# Shaping a minibinder against an HK97 family prohead protease

The binder covers a patch of strands and neighboring loops on the HK97 family phage prohead protease from Sphingomonas sp. Nonpolar side chains there lie among arginines, lysines and histidines, and the 63-residue minibinder meets them mainly with its first two helices.

Target: MSDIIERNLIADSIEVRESAEGRRVCGVAAPFDSEFDAGDYVERFAPGAFAKSIQERGDRIPLLEAHRRDAMPLGKATRLEETSHGLYAEFLMSNTGRGNEALQLARDGVMHSFSVGFVPVRDTRRETADGRPLVQRDEVKLHHVGLISEVPAYADARVL

Starting binder: MSEFLKFMGYDLDNLDEFDLDVVMYILKRSGSKKAYEENLEDIKEHFGEDSEFYQELKNVFSQ

Predicted starting complex, target first:
């Protein structure tokens, strides 16, 4: 099995929407061209990184909760789209106890951001201005999106 | 577990390798004995008890 990378890149980026089409949690899940310190290297997503995943499985991406042992997803992707701000995502929330609880926590701002779980497919290696290794993700396989209540790593979290 | 597959729109007979990795990732995160047993039975039914998927899930149970 491939090693999945999980990144929590944007804080306070989700919105709850309710309509005849259902109850959805929406927002930017990953920014493009924004650097994230992964420890041994700096990472960023290039525009296009998610394009193939959207085409191949964009209607099958689960929304999961971090540290949850329950196998039931909280929701499923109904819209995934690359925008100038990053990967924009909408998830239809499950009408289950877990899904309804997560929806209420999102309304309250307790669950406030997305993370992305992915497997790298194609990278370009660069250096940052200060000489650190930089890995640009040109293509990934999007595995899942997480709905989280933890404070994300310090990246620019104001993109919406 | 059949509710999970229905909700996600997964058909175990038509999933590619990566989609199966997603399914297995979720099933390994089962938080109750009942959910685990249901997941294990579903995998056994679709892939058989000699499959790598069944054996992998069975081995995770012991944690």
């Amino acid at each position: 099995m491939s090693d999945i990378i999980e990144r929590n890149l944007i804080a306070d980026s989700i919105e709850v929407r309710e309509s005849a089409e259902g109850r959805r949690v929406c927002g930017v899940a990953a920014p493009f061209d924004s650097e994230f310190d992964a420890g041994d290297y700096v990472e960023r997503f290039a525009p296009g990184a998610f394009a193939k995943s959207i085409q191949e499985r964009g209607d099958r991406i689960p929304l999961l909760e971090a540290h949850r042992r329950d196998a039931m997803p909280l929701g499923k992707a109904t819209r995934l789209e690359e925008t100038s701000h990053g990967l924009y995502a909408e998830f239809l929330m499950s009408n289950t106890g877990r899904g309804n609880e997560a929806l209420q926590l999102a309304r309250d701002g307790v669950m406030h951001s997305f993370s992305v779980g992915f497997v790298p497919v194609r990278d370009t290696r660069r250096e940052t201005a200060d000489g650190r290794p930089l890995v640009q993700r040109d293509e990934v396989k999007l595995h899942h999106v997480g709905l989280i209540s933890e404070v994300p790593a310090y990246a620019d979290a104001r993109v919406l | 577990m059949s509710e999970f597959l229905k909700f996600m729109g997964y058909d175990l007979d038509n999933l590619d390798e990566f989609d199966l990795d997603v399914v297995m990732y979720i099933l390994k995160r089962s938080g109750s004995k009942k959910a685990y047993e249901e997941n294990l039975e579903d995998i056994k039914e679709h892939f058989g008890e000699d499959s790598e998927f069944y054996q992998e899930l069975k081995n995770v149970f012991s944690q």

All structures and binding effects here are computed, not measured. Each variant is built on and compared with the best design so far, called the template. Changes always refer to binder residues.

## 1. F7→L, F18→Y, Y25→F

F7 lies against target G75, K76 and S94. F18 sits among target R57, V119, K141, L142 and H143, and Y25 covers target I4, L64, H143 and H144.

The variant is predicted to bind much worse, and it cannot be placed reliably on the target. Three well-connected aromatics change together, so no single change can be blamed.

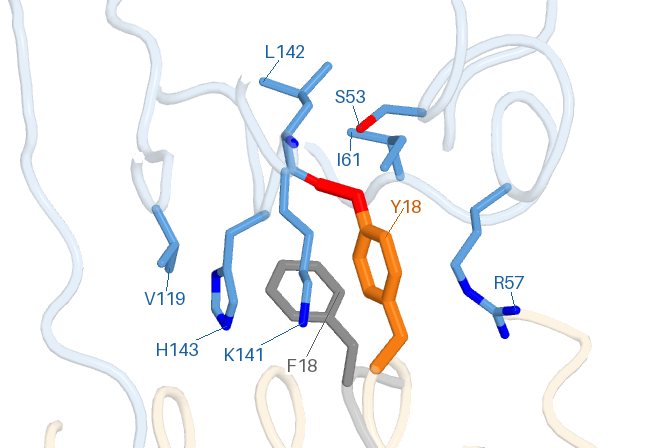
F18→Y beside target R57, V119 and H143, with the old side chain gray, the new one orange and the target blue. Here and below, any dashes link polar atoms that lie close in one sampled model; the text goes by what most predictions agree on, which may be fewer bonds.

## 2. E3→L

E3, in helix 1, only grazes target M72.

Predicted affinity decreases, and the binding position becomes uncertain. Leucine might seem a natural partner for methionine, and the old contact is too slight to explain the loss.

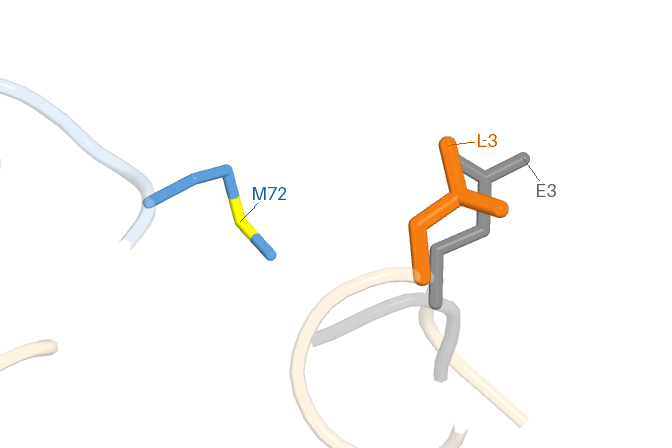
E3→L near target M72.

## 3. I26→V, S32→D, Y36→F

I26, in helix 2, rests on target P62, L64 and A71. Loop residue S32 and Y36 in helix 3 have no lasting target contact.

This variant is predicted to bind better and becomes the template. V26 keeps target L64 and A71, while D32 and F36 stay off the interface. Binder F4 gains target P62, F7 gains target M72, and D21 hydrogen-bonds to the target S2 backbone, though D16 loses its salt bridge to target R57. The smaller valine may let the helices settle differently, but its effect is not isolated.

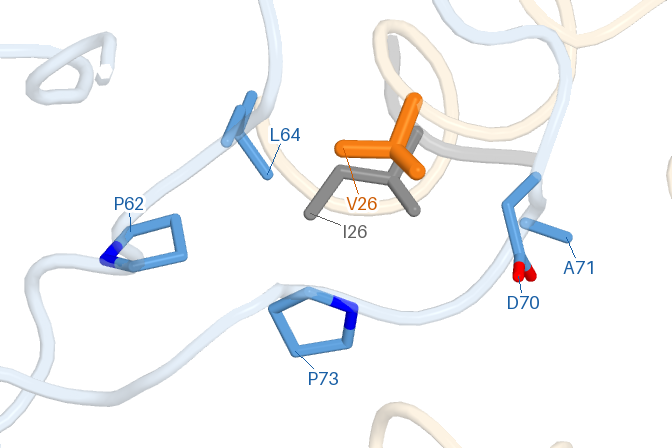
I26→V beside target P62, L64 and A71.

## 4. F4→W, V22→H, V26→H

F4 touches target P62 and P73, V22 meets target P62 and H143, and V26 contacts target L64 and A71.

Predicted affinity falls sharply, with no dependable arrangement for the complex. All three replacements are larger, and the histidines bring polar atoms to mostly nonpolar contacts, so crowding or polarity could be responsible.

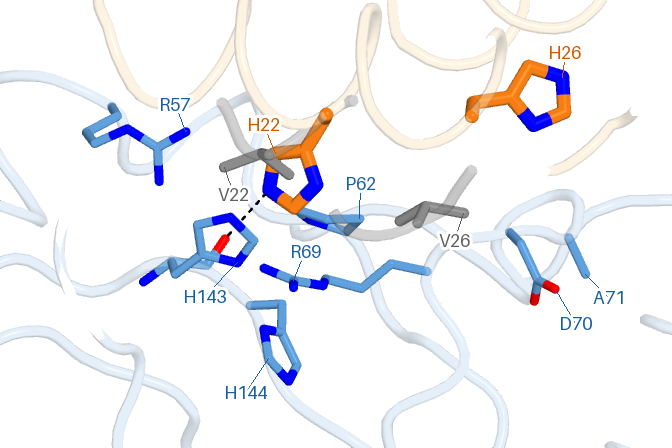
V22→H and V26→H near target P62, A71 and H143.

## 5. D21→E, V23→I, R29→Y

All three sit in helix 2. D21 touches target M1 and hydrogen-bonds to target S2 and H143, while V23 has no regular partner. R29 lies on target L64 and bonds to the target E65 backbone.

The combination is predicted to bind worse. E21 keeps only target S2, I23 remains off the interface, and Y29 trades the old contacts for target R69 and a backbone hydrogen bond with target D70. The lost contacts at either 21 or 29 may matter.

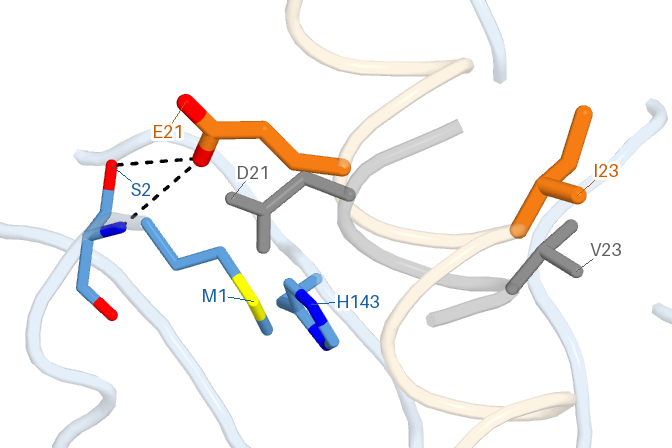
D21→E and V23→I, with target M1, S2 and H143.

## 6. L57→M

Binder L57, in helix 4, leans on target M1.

Predicted affinity increases, and M57 joins the template. The methionine itself makes no persistent target contact. Binder R29 gains target R69 and S30 gains target D70, while a few contacts elsewhere fade. The benefit is probably indirect, perhaps through the way the binder's helices fit together.

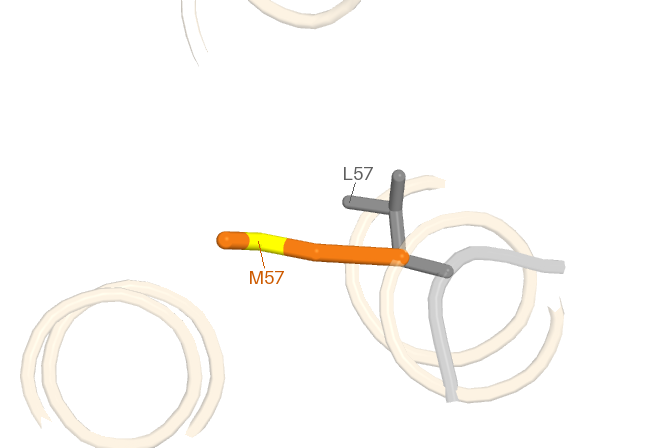
L57→M, with the old binder laid onto the new pose and no target residue close enough to draw.

## 7. R29→Y, S30→T, N39→L

R29 touches target L64 and R69 and bonds to the target E65 backbone. S30 meets target D70 and A71, and N39 in helix 3 is off the interface.

The variant is predicted to bind far worse. T30 keeps the serine's partners and L39 finds none, but Y29 merely brushes target A66, R68 and D70. Losing arginine's reach and hydrogen bond is a plausible cause, though untested on its own here.

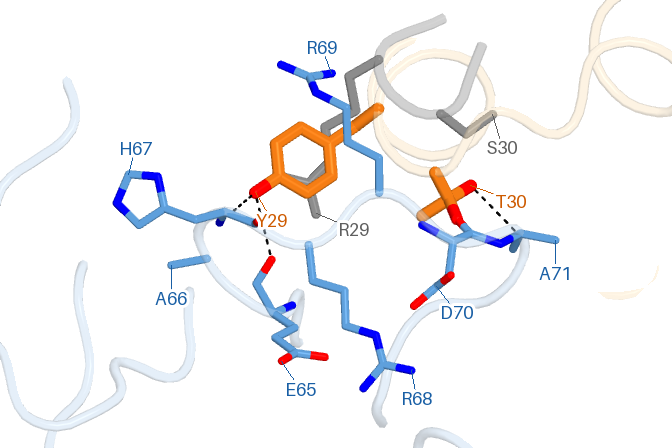
R29→Y and S30→T along the target loop from E65 to A71.

## 8. D16→M, M24→F, L27→F

Loop residue D16 lies at the fringe of target R57 and R60. In helix 2, M24 contacts target M1 and L27 skims target A71.

Predicted affinity decreases steeply. M16 now rests against target E56, R57 and R60, and F27 against target A71, while F24 nearly loses target M1. Added contact is no guarantee of a gain: removing a negative charge beside two arginines may be costly, as may the bulkier rings.

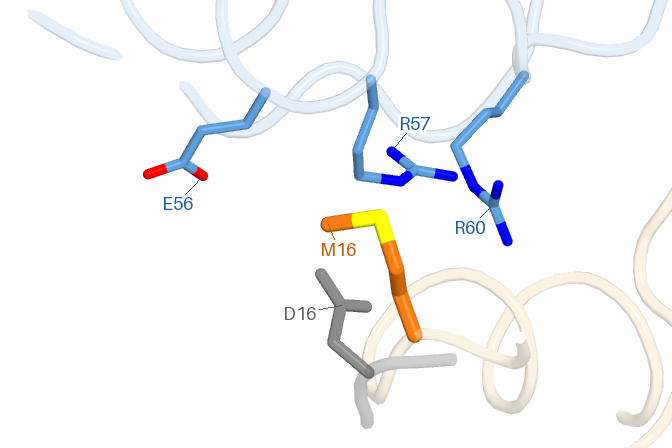
D16→M beside target E56, R57 and R60.

## 9. G9→N

G9, in the loop after helix 1, has no consistent target contact.

Predicted affinity is essentially unchanged, so the template keeps glycine. N9 only just reaches target K76, probably too lightly to matter.

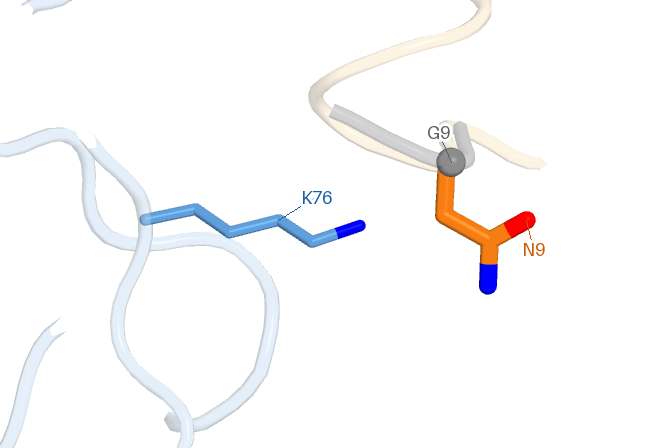
G9→N near target K76.

## 10. F4→Y, F7→W, V22→I

F4 lies on target M72 and P73. F7 spans target M72, G75, K76 and S94, with a backbone hydrogen bond to K76, and V22 meets target P62 and H143.

This set is predicted to bind worse. Y4 and I22 keep the same partners, but W7 loses target M72 and S94, and binder V26 slips off target L64. The extra bulk may disturb the fit of both helices.

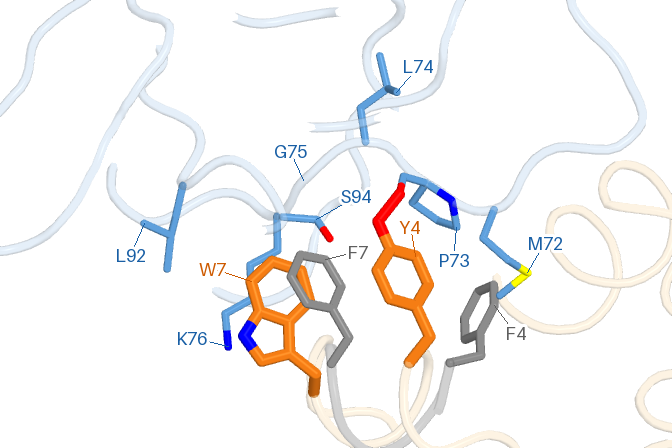
F4→Y and F7→W beside target M72, P73, K76 and S94.

## 11. D21→E

D21 contacts target M1 and hydrogen-bonds to target H143 and to S2, including its backbone.

A large decrease in predicted affinity follows. E21 retains target M1 and S2 but loses the bond to H143, and binder V26 leaves target L64. Since the charge is the same, the likely problem is glutamate's extra methylene, which repositions the carboxylate.

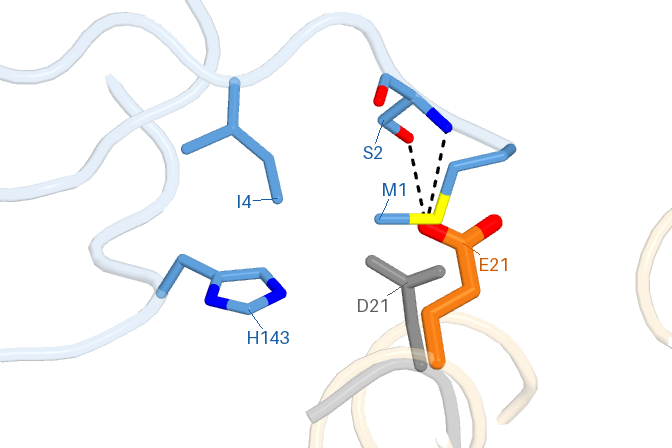
D21→E among target M1, S2 and H143.

## 12. V23→I

V23 belongs to helix 2 but does not regularly touch the target.

The variant is predicted to bind better, and I23 is carried forward. It also stays off the interface, but binder D16 regains its salt bridge to target R57, while D21 loses its bond to the target S2 backbone. Isoleucine may support the helix better, although the contacts do not settle the reason. Variant 5 included this change, so its companions there may have masked a benefit.

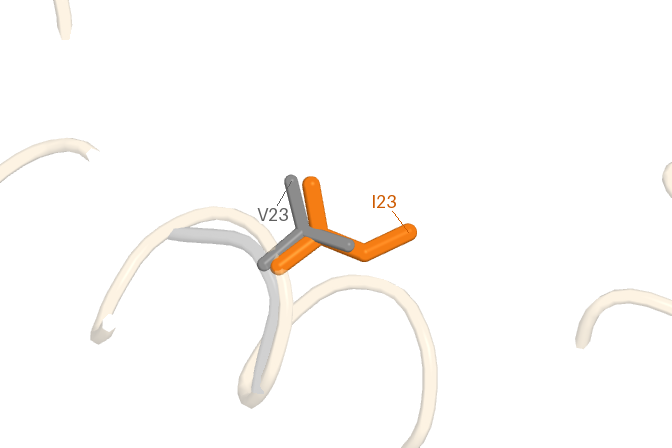
V23→I, with no target residue close enough to draw.

## 13. V22→F

V22 fits against target P62 and H143.

With phenylalanine, the binder is predicted to bind much worse and has no clear position on the target. The ring probably needs more room than this spot offers, consistent with the losses in variants carrying histidine or isoleucine here.

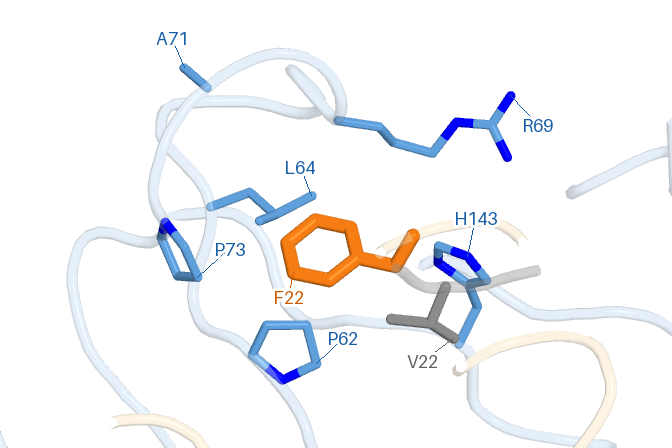
V22→F near target P62, L64 and H143.

## 14. D21→N

In the current template, D21 hydrogen-bonds to target S2.

The variant is predicted to bind about as well, and D21 stays. N21 instead touches target M1 and bonds to target H143. Together with the glutamate result, this suggests that length matters more than charge here.

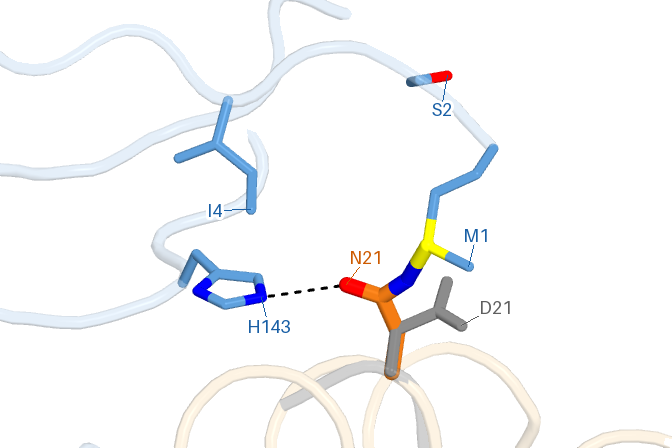
D21→N among target M1, S2 and H143.

## 15. R29→H

R29 contacts target L64 and bonds to the target E65 backbone. It also lies against target R69, despite their shared positive charge.

Predicted affinity decreases. H29 gives up these contacts for a faint one with target R68. Arginine's long, flexible chain and hydrogen bond apparently outweigh the repulsion.

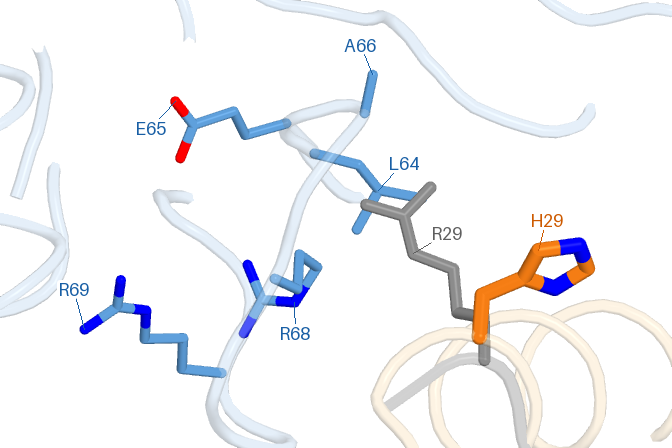
R29→H near target L64, E65, R68 and R69.

## 16. V26→Y, R29→Y, N39→L

V26 rests on target L64, R29 engages target L64, E65 and R69, and N39 is away from the interface.

The variant is predicted to bind far worse. The binder shifts, with Y26 on target M72, Y29 on target D70 and L39 still making no contact. Both tyrosines miss target L64, suggesting that the rings cannot fit where their predecessors did.

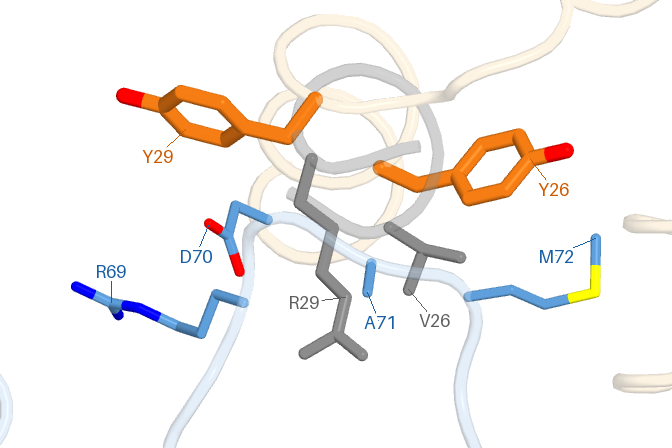
V26→Y and R29→Y near target R69, D70 and M72, with the old binder laid onto the new pose.

## What the target wants

The best design is variant 12, carrying V23→I, I26→V, S32→D, Y36→F and L57→M. It is predicted to bind much better than the starting binder, with a confidently modelled interface.

Final binder: MSEFLKFMGYDLDNLDEFDLDVIMYVLKRSGDKKAFEENLEDIKEHFGEDSEFYQEMKNVFSQ

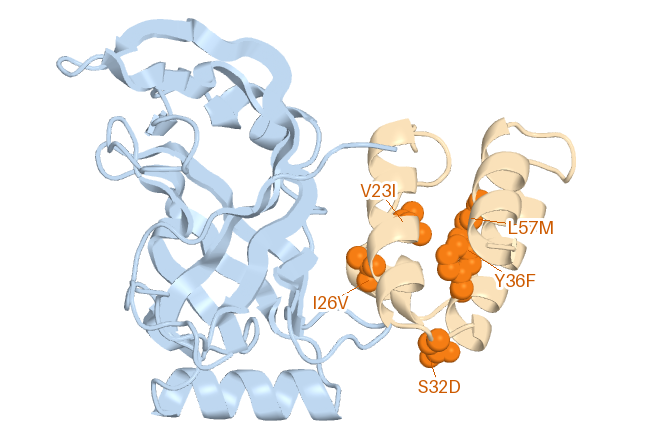
The final complex, with the target pale blue, the binder pale orange and side chains that differ from the start as orange spheres.

The predictions favor keeping a nonpolar framework. Binder F4, F7 and M8 cover target P62, M72, P73 and K76, while F18 and Y25 flank target H143. Binder D16 and D19 complement target R57, with D19 also pairing with target R60. These preferences rest on contacts and grouped changes rather than single substitutions.

Helix 2 does best with compact valines at 22 and 26, facing target P62 and L64, a short aspartate or asparagine at 21, and arginine at 29 to reach the target E65 backbone. The predictions argue against rings at 22, 26 or 29, glutamate at 21 and leucine at 3. They also favor modest changes away from the interface, as with binder I23 and M57.